The surface this nanobody covers is a largely hydrophobic helix face, edged with charged side chains, together with a neighboring strand. It belongs to a bacterial response regulatory domain-containing protein, and the sequence may represent just one domain of it.

Target: MKRIIILNEDLETQMRMYLALSTRYKVEIAEDEAMLMRMIRRKKPRLIFLDGEYSGYAREGKSITKTVRKIKKKYNELHVIAVLNSHANKETNSDHVLYHPVNEKDVRDAVQSLLELSPLTF

Starting nanobody: QVQLVESGGGLVQPGGSLRLSCAASGFSLSNPISYWVRQAPGKGPEWLSHMNANTGSEKYTDSVKGRFTISRDNAKNTLYLQMNSLKPDDTAVYYCVAWDSGGAPLKYWGQGTQVTVSS

Backbone model:
């Protein structure tokens, strides 16, 4: 099964996303950015979720935008979905954006569009 | 050996109440995260509620907020779900879920207990 890693501190969101994806994908939760980066290197996921409300972005001069840039620079084929609050106008340079509160259909559809569908439908 | 056992399900009329129990053995529920999840016939599983024992936080999905209450008794190593004002749409198998403290969240699941809300 293709591997997905979720960086998210909200227990409701973690469970909703896990339940949406766990029947088709190997889903794992990273507790912080350091763990996420180790898991990307070691487990080579096909897709990750980054939560814009992750507490580490408010500290140490970090942001979701900087994290996406860093990841895409090193792992440019790794798919990144950002999960943001409503009315956020951030350019994250992620492959897809979802908004809180997430619903299971939108989570599944976003992952399927990136991992299962061909980009050659012109 | 780790085990979660749900109980307290049954048949109840609309507007009725039930209290579900989830007894843990082989590990302690005192740390840190517990959930209630349900699966209705023909539907995918749905998150209902969780509690974080470290922060005291409790949260509920909108459809059960104000009717369902999650609680825990550490002396009995048991998680509870009090369900009031039950509706036919609450008919489902109810599961408790706990974290594995070693980094595999959502690892421990009970067998489930059936709740049926019908006239």
């Amino acid at each position: 099964m293709k591997r997905i890693i979720i960086l998210n501190e909200d227990l409701e969101t973690q469970m909703r996303m896990y339940l949406a994806l766990s029947t088709r994908y190997k889903v794992e939760i990273a507790e912080d950015e350091a763990m996420l980066m180790r898991m990307i290197r070691r487990k080579k996921p096909r897709l990750i979720f980054l939560d814009g409300e992750y507490s580490g972005y408010a500290r140490e001069g970090k942001s979701i935008t900087k994290t996406v840039r860093k990841i895409k620079k090193k792992y440019n084929e790794l798919h990144v979905i950002a999960v943001l609050n409503s009315h956020a106008n951030k350019e994250t340079n992620s492959d897809h954006v979802l908004y809180h509160p997430v619903n299971e259909k939108d989570v599944r559809d976003a992952v399927q569009s990136l991992l299962e569908l061909s980009p050659l439908t012109f | 050996q780790v085990q979660l056992v749900e109980s307290g399900g049954g048949l109840v009329q609309p507007g009725g109440s039930l209290r579900l129990s989830c007894a843990a053995s082989g590990f302690s529920l005192s740390n840190p995260i517990s959930y209630w999840v349900r699966q209705a016939p023909g539907k995918g599983p749905e998150w209902l509620s969780h509690m974080n024992a470290n922060t005291g936080s409790e949260k509920y999905t909108d459809s059960v907020k104000g009717r369902f209450t999650i609680s825990r008794d550490n002396a009995k190593n048991t998680l509870y779900l009090q369900m009031n004002s039950l509706k036919p749409d609450d008919t489902a198998v109810y599961y408790c879920v706990a974290w594995d403290s070693g980094g595999a969240p959502l690892k421990y699941w009970g067998q489930g207990t059936q709740v049926t809300v019908s006239s």

All structures and outcomes here are computed, and none has been confirmed by experiment. Numbering is sequential, following no antibody scheme.

At the start, binder Ile33 and Tyr35 in CDR1 and His50 in CDR2 surround target Leu11. Framework residues Val37, Pro45, Trp47 and Trp109 cover target Met15 and Leu19, while CDR3 reaches target Tyr18 and Ile29. Each candidate is made from, and compared with, the best design so far.

The first candidate is p.Ile33Met + p.Tyr35Met + p.Asn52Phe. All three original residues meet target Leu11, Asn52 only faintly; Tyr35 hydrogen-bonds to its backbone and also touches target Met15. Predicted affinity is far lower, and no reliable pose emerges. Methionine cannot replace the tyrosine hydroxyl, which may contribute.

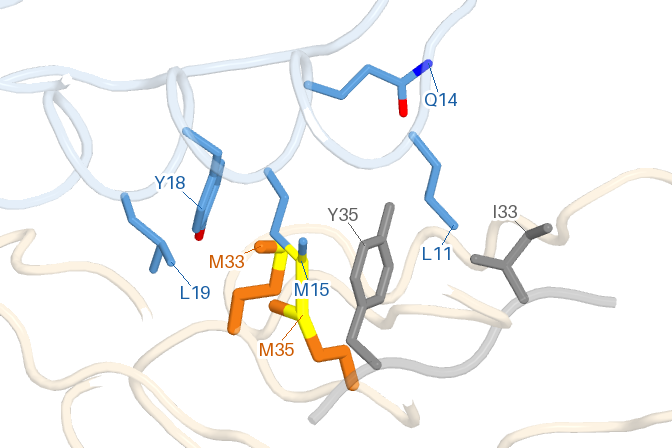
Edits p.Tyr35Met + p.Ile33Met near target Leu11 and Met15, with old side chains gray, new ones orange and target residues blue. Here and below, any dashes link polar atoms that lie close in one sampled model; the text goes by what most predictions agree on, which may be fewer bonds.

In p.His50Lys + p.Asn52Met + p.Leu106Phe, the outgoing histidine lies against target Leu11 and Glu12, the asparagine grazes Leu11, and the leucine rests on Met15 and Tyr18. The candidate comes out far behind in the prediction. Its placement is uncertain, though phenylalanine may crowd a site that fits leucine.

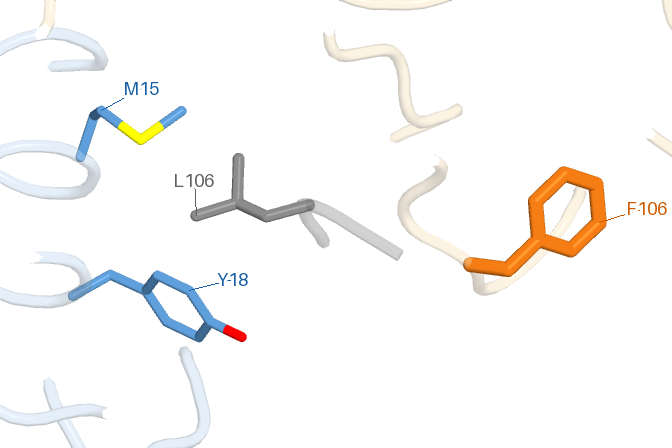
Edit p.Leu106Phe beside target Met15 and Tyr18, overlaid on the earlier pose.

Next, p.Asn52Glu + p.Lys107Leu replaces the asparagine skimming target Leu11 and a CDR3 lysine with no stable partner. The pair is computed to be strongly unfavorable and yields no dependable complex. The sparse original contacts do not explain why.

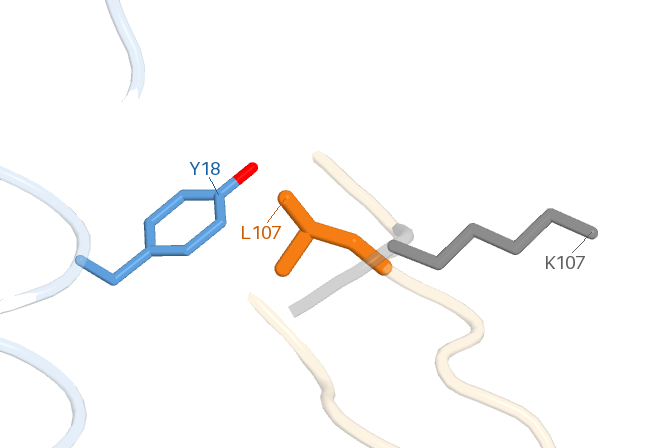
Edit p.Lys107Leu near target Tyr18, overlaid on the earlier pose.

Candidate p.Ser101Thr + p.Pro105Asn + p.Lys107Leu changes CDR3, where Pro105 leans on target Ile29 and the other two residues make no lasting contact. It comes out far ahead in the prediction, and all three edits are carried forward. Binder Asn105 hydrogen-bonds to the backbone of target Ile29 and touches Met35, Leu107 nestles against target Met15, Tyr18 and Ile29, and Thr101 brushes target Glu31. Elsewhere, binder Trp99 gains target Gln14 and Ile29, while Tyr35 moves its hydrogen bond to target Gln14.

An amide can pair with a strand's backbone as proline's ring cannot, and leucine suits an oily patch, so both plausibly help. Because p.Lys107Leu also appears in the previous candidate, the accompanying edits evidently matter.

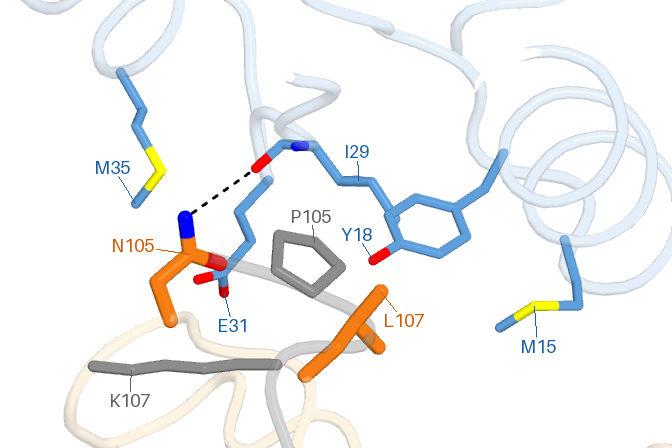
Edits p.Pro105Asn + p.Lys107Leu near target Tyr18, Ile29 and Met35, with the old binder overlaid on the new pose.

With p.Tyr35Ile + p.Lys59Tyr + p.Asn105Asp, the affected links include Tyr35's hydrogen bond to target Gln14, Lys59's salt bridge to target Glu12, and Asn105's bond to target Ile29. The set is predicted to be severely damaging, with no convincing pose. Isoleucine lacks a hydroxyl, tyrosine a positive charge and aspartate a hydrogen-bond donor, so each link is probably at risk.

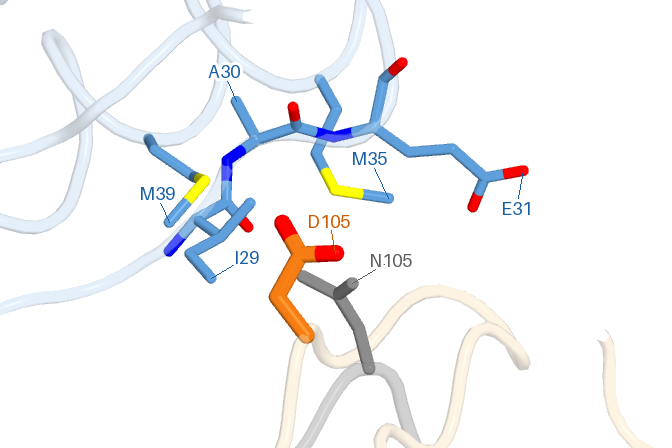
Edit p.Asn105Asp near target Ile29 and Glu31, overlaid on the earlier pose.

Candidate p.Ile33Val + p.Tyr35Arg + p.Leu107Phe alters two residues on target Leu11 and the leucine against target Met15, Tyr18 and Ile29. Predicted affinity falls sharply, and the binding geometry is unresolved. Burying arginine's charge among hydrophobic side chains is one possible cost.

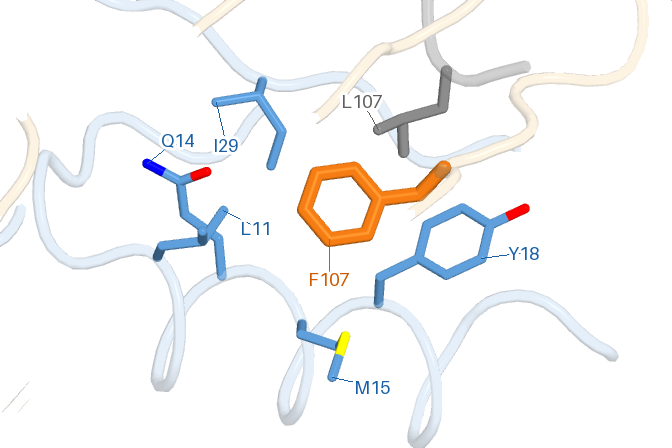
Edit p.Leu107Phe beside target Met15, Tyr18 and Ile29.

In p.Pro32Tyr + p.Gly103Leu, neither the CDR1 proline nor the CDR3 glycine has a consistent target partner. The pair is predicted to be advantageous, and both edits are kept. Binder Leu103 now lies against target Met35 and Arg38 on a second helix, and its backbone hydrogen-bonds to target Lys43. Binder Tyr35 returns its hydrogen bond to target Leu11, while Val37 and Val97 pick up target Met15. Since Tyr32 still makes no stable contact, the extra surface covered by leucine is the likelier cause, although an indirect effect of the tyrosine remains possible.

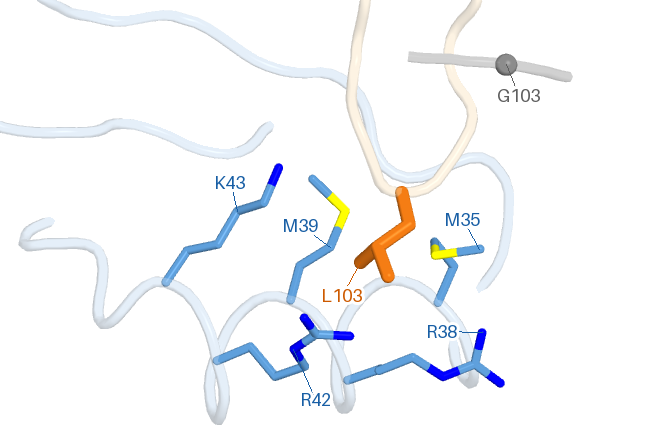
Edit p.Gly103Leu near target Met35, Arg38 and Lys43, with the old binder overlaid on the new pose.

Candidate p.Trp99Leu + p.Thr101Ser + p.Leu103Gly removes that leucine from the second helix. It also shrinks Trp99, now spanning target Met15, Tyr18 and Ile29, and Thr101, which touches target Ile29 and hydrogen-bonds to Glu31. The prediction puts it far behind, without a settled pose. Every replacement is smaller, suggesting lost hydrophobic coverage.

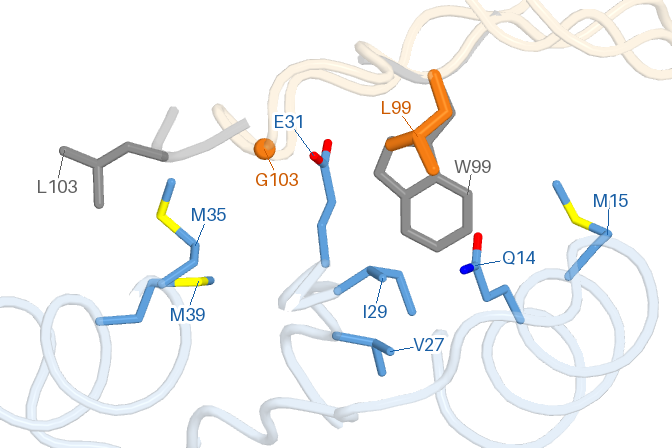
Edits p.Trp99Leu + p.Leu103Gly near target Met15, Ile29 and Met35, overlaid on the earlier pose.

Aromatic rings arrive with p.Ile33Phe + p.Leu103Tyr + p.Asn105Phe. Beforehand, Ile33 meets target Leu11, Leu103 the second helix, and Asn105 target Glu28 and the Ile29 backbone. The combination is computed to be highly unfavorable. Phe33 keeps target Leu11 and Phe105 keeps target Glu28, but the bond to Ile29 disappears and Tyr103 finds no regular partner. These CDR3 losses probably matter most: a larger side chain need not cover more of the target.

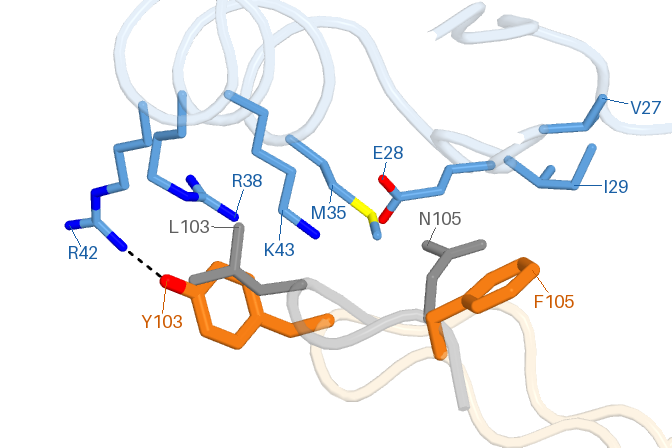
Edits p.Leu103Tyr + p.Asn105Phe near target Glu28, Ile29, Met35 and Arg38.

In p.Tyr35Asp + p.Asn105Lys, both outgoing residues hydrogen-bond to the target's backbone, at Leu11 and Ile29 respectively. Predicted affinity is much lower, and the nanobody cannot be placed reliably. Aspartate is probably too short and polar to stand in for tyrosine, while lysine lacks asparagine's compact geometry.

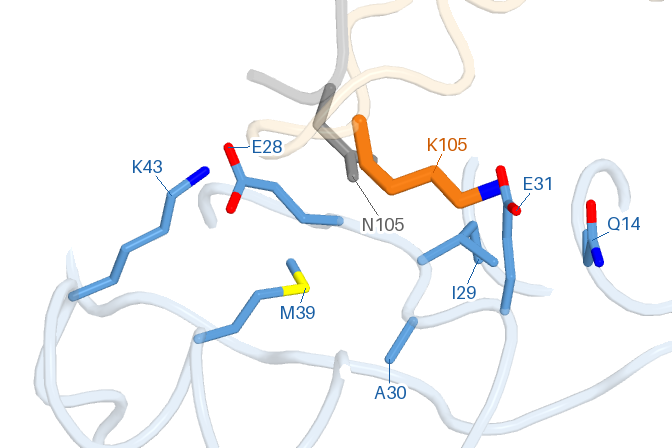
Edit p.Asn105Lys near target Glu28 and Ile29, overlaid on the earlier pose.

Candidate p.Thr101Asn + p.Asn105His + p.Leu107Tyr replaces the residues bonded to target Glu31 and Ile29, plus the leucine on target Tyr18. It trails by a wide margin in the prediction. Tyr107 reaches target Met15, Tyr18 and Ile29, but Asn101 only grazes target Glu31, and His105 touches target Met35 without the backbone bond. Binder Tyr35 also loses its bond to target Leu11. Broader packing apparently does not repay the missing hydrogen bonds.

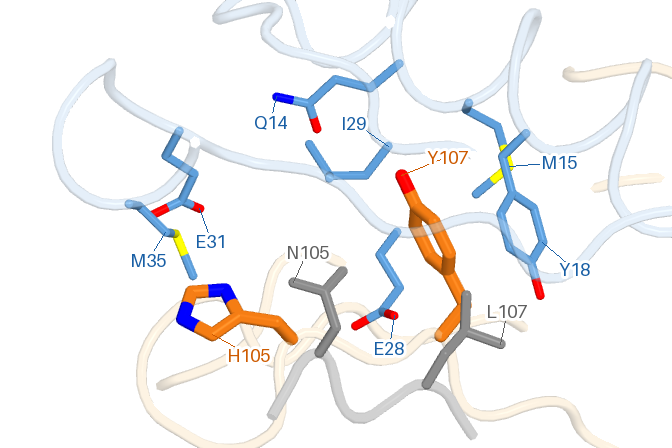
Edits p.Asn105His + p.Leu107Tyr near target Tyr18, Ile29 and Met35.

The residues changed by p.Trp99Tyr + p.Thr101Tyr + p.Asn105Arg all converge on target Ile29. This candidate is predicted to be very damaging. No trustworthy structure results, but two considerably larger side chains may not fit along the strand.

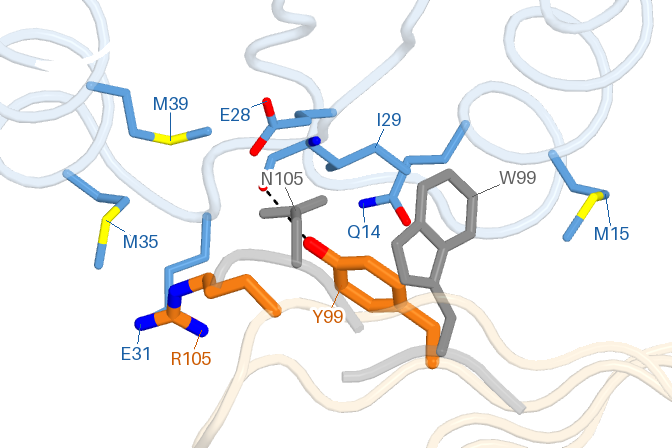
Edits p.Trp99Tyr + p.Asn105Arg near target Met15, Glu28 and Ile29.

In p.Ser34Thr + p.Trp99Leu + p.Gly102Ser, the serine has no persistent contact, the tryptophan bridges the target's helix and strand, and the glycine skims target Glu31. Predicted affinity drops steeply, leaving the pose in doubt. Leucine may be too small to form that bridge, though replacing glycine could also restrict the loop.

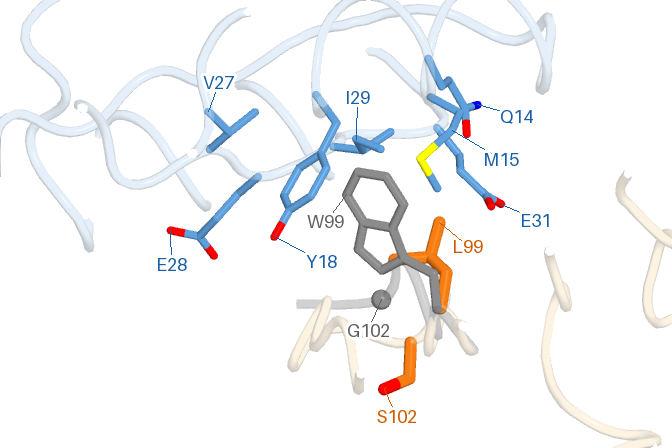
Edits p.Trp99Leu + p.Gly102Ser near target Met15, Tyr18, Ile29 and Glu31.

Candidate p.Thr101Ser + p.Ala104Asp + p.Asn105Asp edits the hydrogen-bonding partners of target Glu31 and Ile29, along with an alanine lightly touching target Glu28 and Lys43. It is computed to be markedly unfavorable, with no clear binding arrangement. The added carboxylates may be repelled by target Glu28 and Glu31.

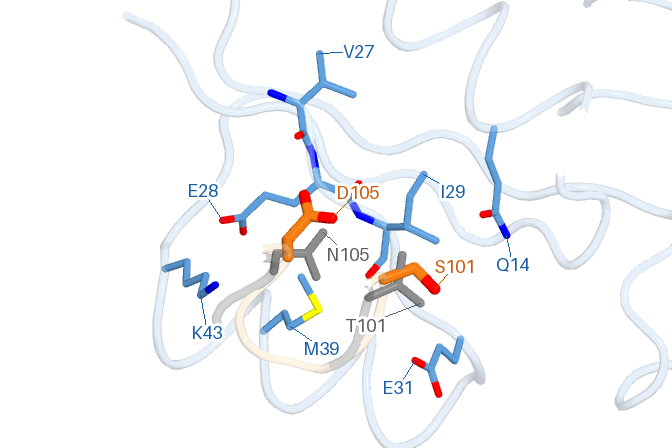
Edits p.Asn105Asp + p.Thr101Ser near target Glu28, Ile29 and Glu31, overlaid on the earlier pose.

With p.Thr101Ile + p.Gly102Leu + p.Leu103Lys, the edited stretch runs from target Ile29 and Glu31 to Met35, Arg38 and Lys43. The candidate comes out far behind in the prediction. Ile101 merely brushes target Gln14, Leu102 grazes target Glu31, and Lys103 holds no stable contact. Binder Thr61 gains a hydrogen bond to target Arg16, but Val37 and Val97 leave target Met15. Losing the threonine hydroxyl and bringing lysine toward a positively charged patch are both plausible costs.

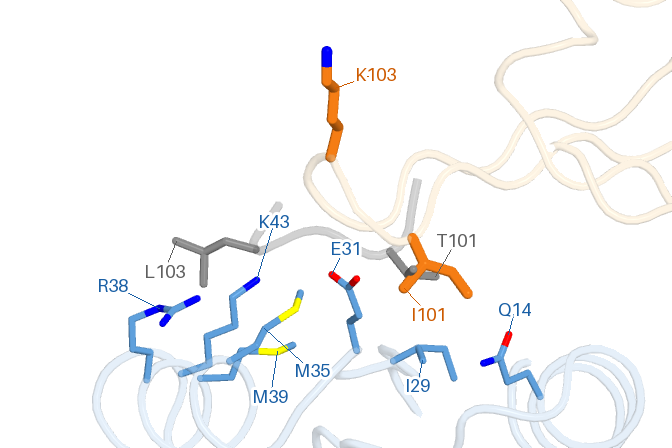
Edits p.Thr101Ile + p.Leu103Lys near target Glu31, Met35, Arg38 and Lys43.

The pair p.Ala104Pro + p.Asn105Glu replaces the alanine near target Glu28 and Lys43 and the asparagine bonded to target Ile29. Predicted affinity is far lower, and no pose is well supported. Proline may distort the loop, and glutamate would bring negative charge to an acidic strand.

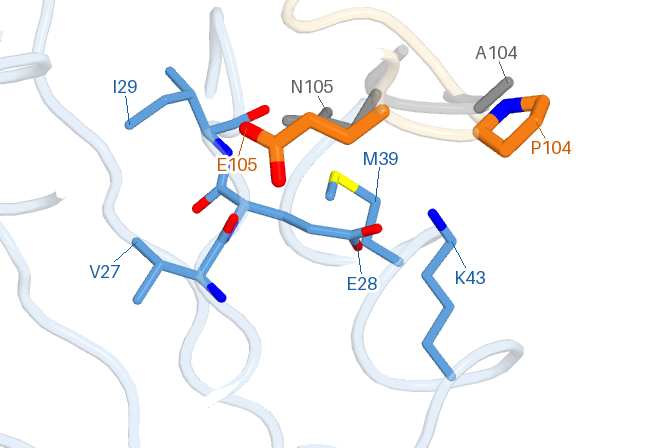
Edits p.Asn105Glu + p.Ala104Pro near target Glu28, Ile29 and Lys43, overlaid on the earlier pose.

In p.Tyr35Arg + p.Val97Asp + p.Leu107Gln, the original tyrosine and valine cover target Met15, the tyrosine also bonds to Leu11, and the leucine meets Tyr18. The set is predicted to be heavily damaging and gives no credible complex. Charged and polar replacements probably suit this hydrophobic face poorly.

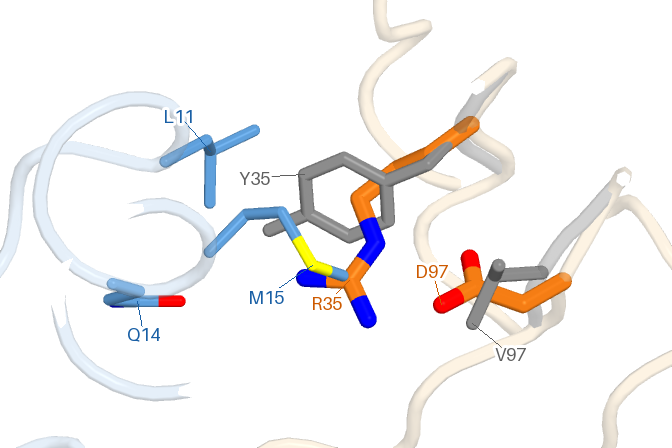
Edits p.Tyr35Arg + p.Val97Asp near target Leu11, Gln14 and Met15, overlaid on the earlier pose.

The best design overall carries p.Pro32Tyr + p.Ser101Thr + p.Gly103Leu + p.Pro105Asn + p.Lys107Leu. It comes out far ahead of the start in the prediction, with a confidently modelled interface.

Final nanobody: QVQLVESGGGLVQPGGSLRLSCAASGFSLSNYISYWVRQAPGKGPEWLSHMNANTGSEKYTDSVKGRFTISRDNAKNTLYLQMNSLKPDDTAVYYCVAWDTGLANLLYWGQGTQVTVSS

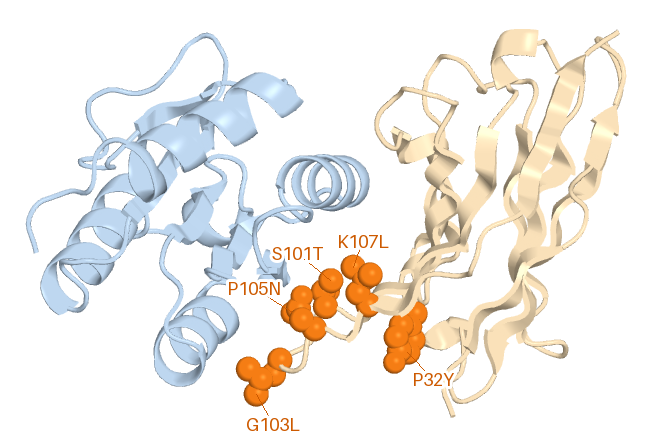
The final complex, with the target pale blue, the binder pale orange and side chains that differ from the start as orange spheres.

The predictions favor a binder that covers both target helices and the strand, although grouped edits make each single-position preference an inference. Over target Leu11, Met15, Tyr18 and Leu19, they favor aliphatic side chains at binder positions 33, 37, 97 and 107 and broad tryptophan rings at 47, 99 and 109. Binder Tyr35 supplies both a ring and a hydroxyl, and Lys59 offers a positive charge to target Glu12.

Along the strand, they favor compact hydrogen-bonding residues: Thr101 for target Glu31 and Asn105 for the backbone of target Ile29. Beyond it, an aliphatic Leu103 extends the interface to target Met35 and Arg38. They argue against placing charge on the hydrophobic face, shrinking binder Trp99, adding acids near target Glu28 and Glu31, or exchanging binder Leu103 or Asn105 for aromatic or charged residues.